Side-chain preferences at a nanobody interface with a bacterial NIL domain

A tyrosine lay at the centre of the site, on a β-sheet face of the target, a bacterial NIL domain-containing protein. Nanobody candidates against this face were compared in turn with the reference, the best design up to that point. All structures and binding effects were computed, and none was tested experimentally.

Target sequence: MKSPKEKVCERVYLTFPKDLVKEPIVCWLAKKFDIIFNIRGSTVTSEMGLVAIEIEGERGEVEKALQWLRDKGVLVEPIEKNVIE

Starting nanobody: EVQLVESGGGLVQPGGSLRLSCAASGFTFSEHIMSWVRQAPGKGLEWVAVILLSGRLTDYVDSVKGRFTISRDNAKKSLYLQMNSLRAEDTAVYYCARLDYDDLDIYRGGGVRGQGTLVTVSS

Predicted starting complex, target first:
């Protein structure tokens, strides 16, 4: 059982639907949660924005941040990652 | 070794259909965003379609919307492109491309591509 105070680093793909691409969601993510994140890459198509992001913080805080993104309509797709890589 | 092997190309008349397949090996297929890109004779790479991890979200270049459908089967480690109502301007070598977490440049053909399959649309 994983505790909410455990420090984690999550790699995820974020997909912003067209109506969210113009909103400063990443900025608000940084202001609302006690996390550190790094954008590894991004691209935008006519219908969506894609962002590869690495989010670090306490498990409970990271889980809250990811759920907040989902509540805003962002598709959050976690990936299994190699910590050494 | 990471491999992507495309198949299903050929000669087809305008208005016809083809289904392209891509067999993936050497990596965890279900964890990568996948795409199709194409290169027409004498032109650069053009992004065609993208599909997210579960297959439920896709997008296309405007010129193929409504005619092409990208899909994936994560259990079979396979990517597909159903091409309907083909036009002469669809003539190109089509590449299966894997987008890397650290390199999401969809318009430049991703980090890993196969050798391609030729689609020729001609009367």
């Amino acid at each position: 059982m994983k505790s909410p105070k455990e420090k984690v680093c999550e790699r995820v793909y974020l997909t912003f639907p067209k109506d969210l691409v113009k909103e400063p969601i990443v900025c608000w993510l940084a202001k609302k949660f006690d996390i550190i994140f790094n954008i590894r890459g991004s691209t935008v198509t006519s219908e969506m924005g894609l962002v590869a992001i690495e989010i670090e913080g306490e498990r409970g805080e990271v889980e809250k941040a990811l759920q907040w993104l989902r509540d805003k309509g962002v598709l959050v797709e976690p990936i299994e990652k190699n910590v050494i890589e | 070794e990471v491999q992507l092997v495309e198949s299903g190309g050929g000669l087809v008349q305008p208005g016809g259909s083809l289904r392209l397949s891509c067999a993936a090996s050497g990596f965890t297929f279900s964890e990568h965003i996948m795409s199709w890109v194409r290169q027409a004779p004498g032109k650069g790479l053009e992004w065609v379609a993208v599909i997210l991890l579960s297959g439920r979200l896709t997008d296309y270049v405007d010129s193929v919307k409504g005619r092409f459908t990208i899909s994936r089967d994560n259990a079979k480690k396979s990517l597909y492109l159903q091409m309907n109502s083909l036009r002469a301007e669809d003539t190109a070598v089509y590449y299966c491309a894997r987008l890397d977490y650290d390199d999401l440049d969809i318009y430049r053909g991703g980090g890993v591509r196969g050798q391609g399959t030729l689609v020729t649309v001609s009367s």

Numbering was sequential along each chain, without an antibody scheme. The central tyrosine, target Tyr13, met all three binder loops: Ile33 of CDR1, Leu53 of CDR2, and Tyr101 and Leu104 of CDR3. Target Leu50 and Ala52 extended the nonpolar surface, and Arg11 and Arg40 bordered it.

With I106L, the binder was predicted to perform like the reference. Both isomers rested against target Thr43, suggesting that this CDR3 contact was indifferent to where the side chain branched. Ile106 was retained.

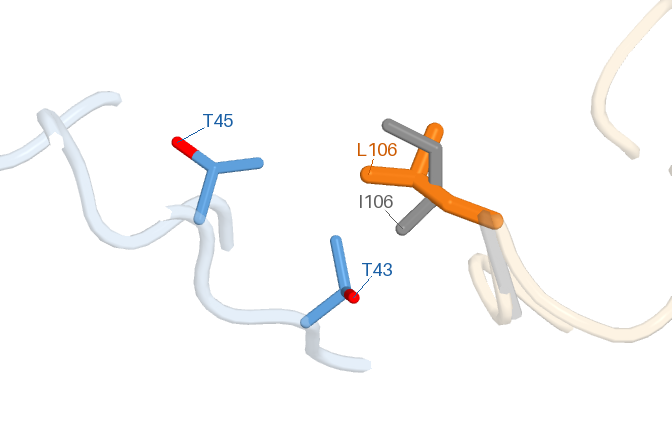
I106L beside target Thr43 and Thr45, with the old side chain gray, the new one orange and target residues blue. Here and below, any dashes link polar atoms that lie close in one sampled model; some don't hold up in repeat predictions, and the text doesn't count them.

The edit Y107F made the modelled hold neither tighter nor looser. Tyr107 in CDR3 hydrogen-bonded to the backbone of target Val44, whereas phenylalanine, lacking the hydroxyl, only grazed Thr43 and Val44. The bond apparently contributed little, though tyrosine stayed.

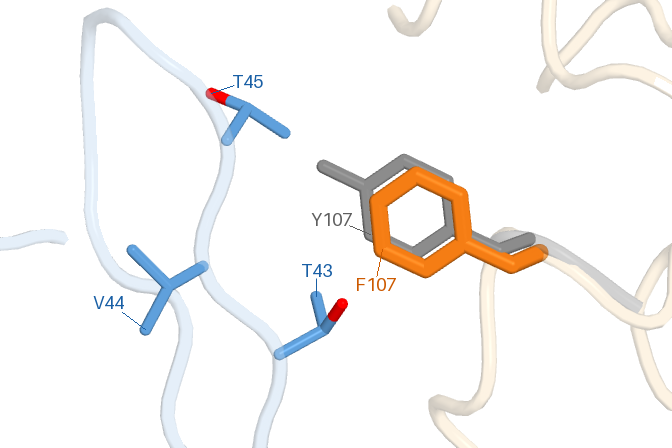
Y107F with target Thr43, Val44 and Thr45.

Introducing L99W lowered predicted binding, and the edit was dropped. Leu99 in CDR3 had only brushed target Tyr13. The bulky indole may have lacked room, but the candidate could not be placed reliably, leaving the cause uncertain.

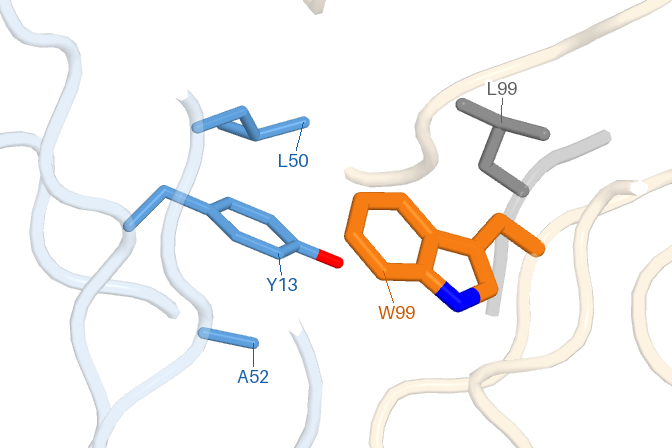
L99W with target Tyr13, Leu50 and Ala52.

The D100I candidate matched the reference in the computed comparison and was not adopted. Charged or nonpolar, this CDR3 residue hardly reached target Tyr13. Binder Leu104 gained packing and a backbone hydrogen bond with target Thr43, without evident benefit.

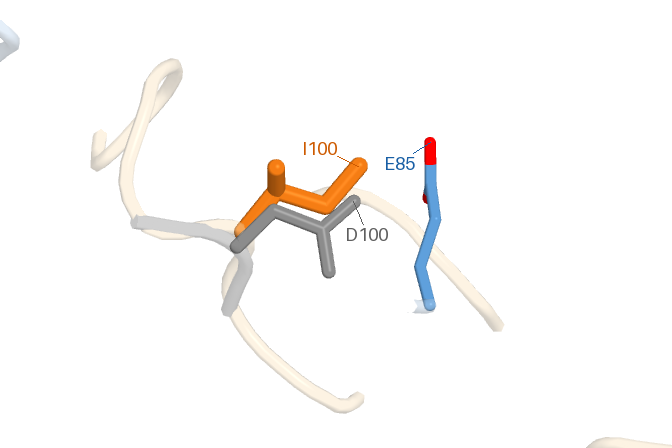
D100I with target Glu85.

The edit L104Q loosened the predicted hold. Binder Leu104 had nestled among target Tyr13, Gly41, Ser42, Leu50, Val51 and Ala52, while the glutamine candidate had no dependable docked arrangement. A polar amide probably suited this largely nonpolar patch poorly, and leucine was kept.

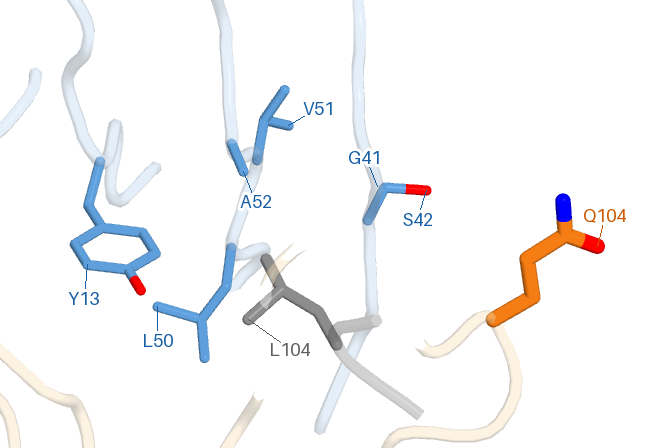
L104Q laid onto the earlier design's pose, among target Tyr13, Gly41, Ser42, Leu50, Val51 and Ala52.

Introducing D102Y left predicted binding intact. Asp102 in CDR3 formed a salt bridge with target Arg40; tyrosine instead lay against Arg40 and Ile84, while binder His32 reached target Val83 and binder Tyr101 reached Ile84. The added packing may have offset the lost charge pair. Aspartate remained.

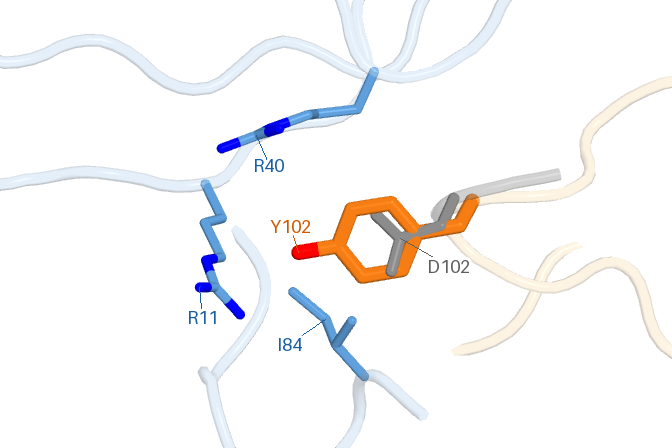
D102Y with target Arg11, Arg40 and Ile84.

Assessed with Y101S, the binder was predicted to do about as well as the reference, which stood. Binder Tyr101 had filled a pocket lined by target Arg11, Tyr13, Arg40, Ala52 and Ile79, hydrogen-bonding to the target backbone at Ile53 and Glu54 and, through its own backbone, to Tyr13. Serine still touched Tyr13 and Ile79 and hydrogen-bonded to Arg11, which also gained a salt bridge with binder Asp102. These polar contacts perhaps compensated for the missing ring.

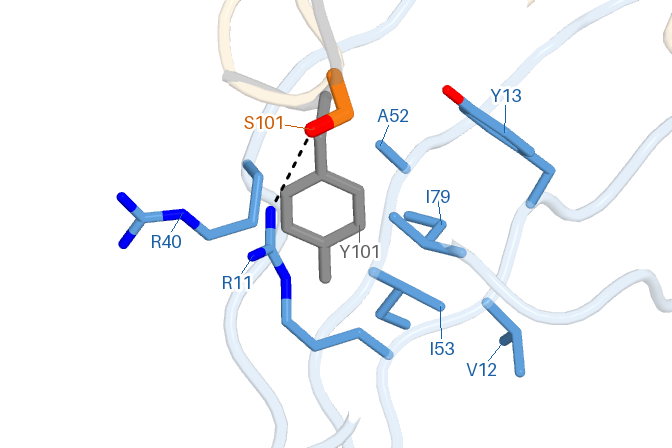
Y101S amid target residues including Arg11, Tyr13, Arg40 and Ile79.

The edit Y101F made the modelled hold far tighter, and this candidate became the reference. Phenylalanine gave up the tyrosine's hydrogen bonds but kept its packing partners and added target Val12, Ile53 and Glu54. The pocket seemingly rewarded the ring, while burying a hydroxyl cost more than its bonds repaid. That balance could also explain why tyrosine had fared no better than serine.

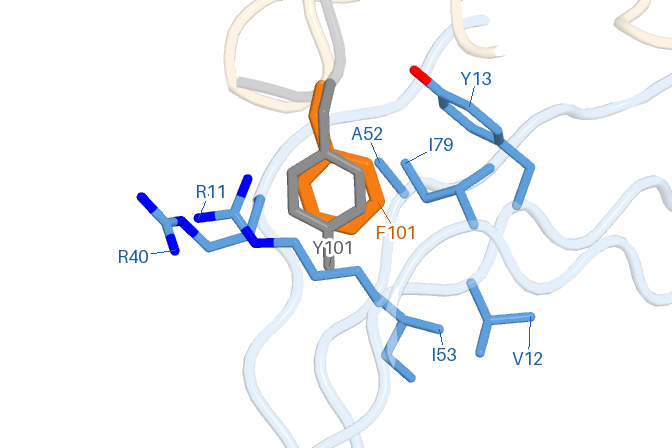
Y101F amid target residues including Val12, Tyr13, Ala52 and Ile53.

Introducing D102R reduced predicted binding. The salt bridge to target Arg40 gave way to a positive charge near both Arg11 and Arg40. Repulsion probably outweighed a new salt bridge to target Glu85 and fresh contacts of binder Glu31 and His32 with target Val83, and of binder Phe101 with target Ile84. The edit was discarded.

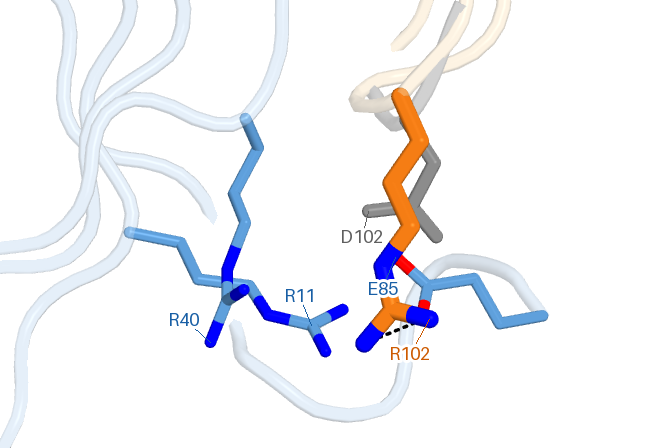
D102R with target Arg11, Arg40 and Glu85.

The L53Y candidate was predicted to fall far short of the reference and was set aside. Tyrosine at this CDR2 position touched target Tyr13 and Glu77, as leucine had, but neighbouring binder Leu52 lost contact with target Met48. The larger ring may have displaced the loop, although the contacts hardly explained so large a loss.

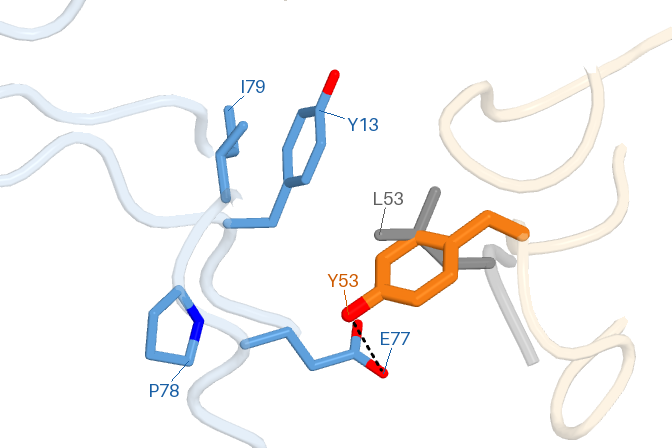
L53Y with target Tyr13, Glu77, Pro78 and Ile79.

The edit F101E left the computed hold far looser. Where binder Phe101 had fitted closely into its pocket, glutamate yielded no trustworthy model of the complex. Burying a carboxylate was presumably costly despite the nearby target arginines, and phenylalanine was retained.

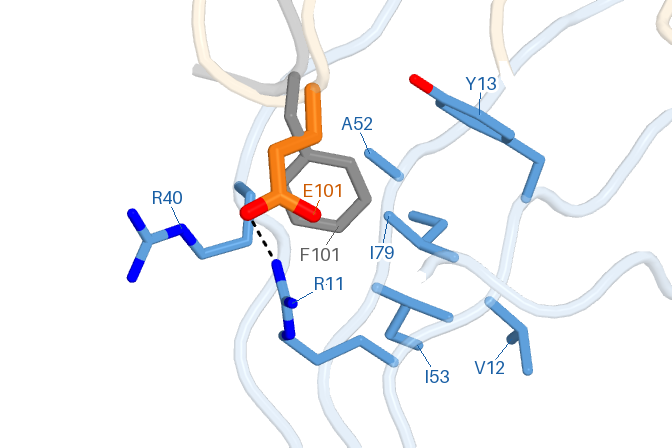
F101E with target residues including Arg11, Tyr13, Arg40 and Ala52.

Introducing F101W sharply lowered predicted binding, so the reference stood. Tryptophan kept the pocket contacts except that with target Val12, and binder Asp102 gained packing against target Arg40. These modest shifts explained little; the indole may have been too large, or its NH poorly accommodated.

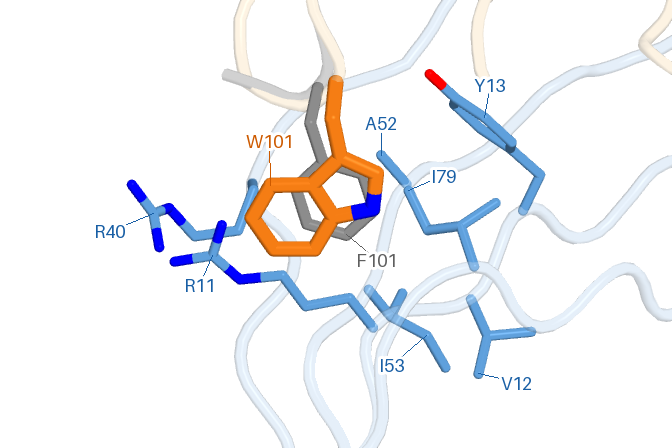
F101W with target residues including Val12, Tyr13, Arg40 and Ile79.

With V50Y, the binder was expected to perform on a par with the reference. Valine in CDR2 had skimmed target Met48, whereas tyrosine reached target Leu50. Binder Leu52, Leu53 and Ser54 gained contacts with target Glu77, but Leu52 left target Thr15 and Met48, and binder Asp59 lost its hydrogen bond to the target Glu47 backbone. Gains and losses apparently cancelled, and valine stayed.

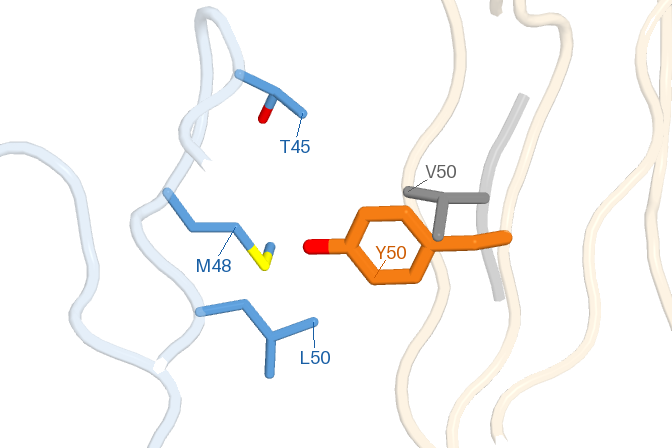
V50Y with target Thr45, Met48 and Leu50.

The edit E31N neither tightened nor loosened the predicted hold and was not carried forward. In the reference, Glu31 of CDR1 lightly touched target Tyr13 and Ile79. Neutral asparagine settled against target Ile79 and Glu80 and hydrogen-bonded to the latter's backbone. Binder Ser54 gained a backbone hydrogen bond to target Glu77, while binder Phe101 lost contact with target Glu54, possibly offsetting these gains.

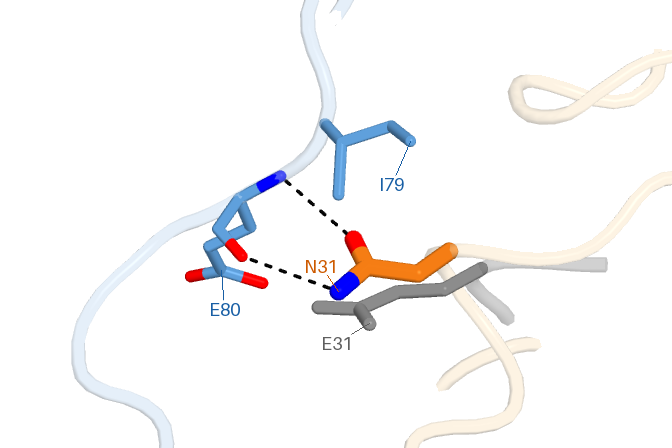
E31N with target Ile79 and Glu80.

Introducing L53I raised predicted binding and gave a new reference. Isoleucine kept leucine's contacts with target Tyr13 and Glu77, while new hydrogen bonds joined the binder's Glu31 backbone to Tyr13 and its Ser54 to Glu77. Branching nearer the backbone, without tyrosine's bulk, may have seated both loops more closely.

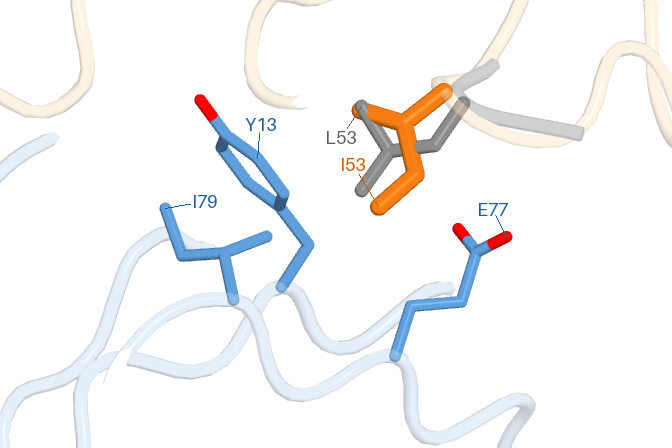
L53I with target Tyr13, Glu77 and Ile79.

The L52T candidate was predicted to outperform the reference and replaced it. Leu52 in CDR2 had lain against target Thr15 and Leu50; threonine kept Thr15 and exchanged Leu50 for Leu75. The smaller side chain plausibly let the loop settle toward the target strand bearing Leu75 and Glu77.

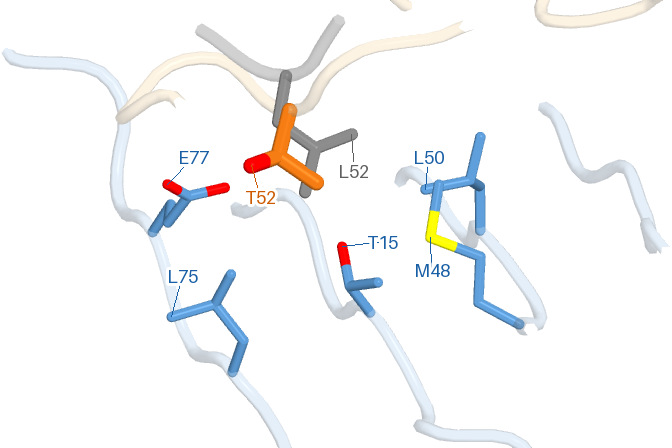
L52T with target Thr15, Met48, Leu50, Leu75 and Glu77.

The best design overall carried L52T/L53I/Y101F. Its interface was modelled with confidence, and it was predicted to bind far better than the starting nanobody.

Final nanobody: EVQLVESGGGLVQPGGSLRLSCAASGFTFSEHIMSWVRQAPGKGLEWVAVITISGRLTDYVDSVKGRFTISRDNAKKSLYLQMNSLRAEDTAVYYCARLDFDDLDIYRGGGVRGQGTLVTVSS

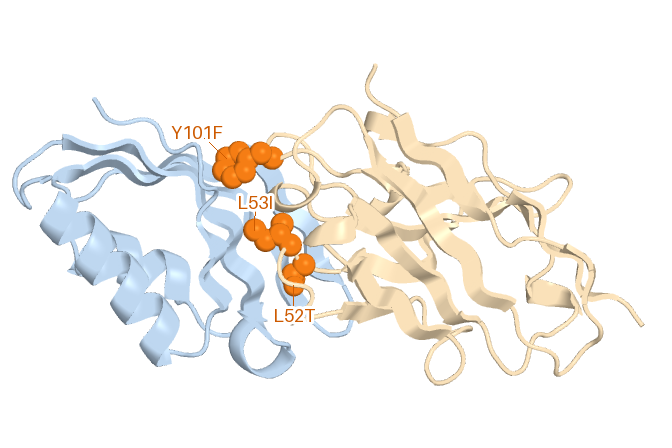
The final complex, with the target pale blue, the binder pale orange and the L52T/L53I/Y101F side chains as orange spheres.

The predictions favored a binder anchored by nonpolar CDR3 side chains: phenylalanine at 101, in the pocket beside target Tyr13, and leucine at 104, over target Leu50 and Ala52. In CDR2 they preferred compact, β-branched residues, threonine at 52 and isoleucine at 53. Binder position 102 accepted aspartate or tyrosine beside target Arg40, while the edits at 31, 50, 100, 106 and 107 made little difference. Binder Asp59 and Lys65 supplied polar contacts to target Thr45, Ser46 and Glu47 but were never varied. The features to avoid, by the same predictions, were a ring hydroxyl, a larger ring, a very small side chain or a negative charge at binder position 101, a polar amide at 104, a positive charge at 102, and bulky aromatics at 53 and 99.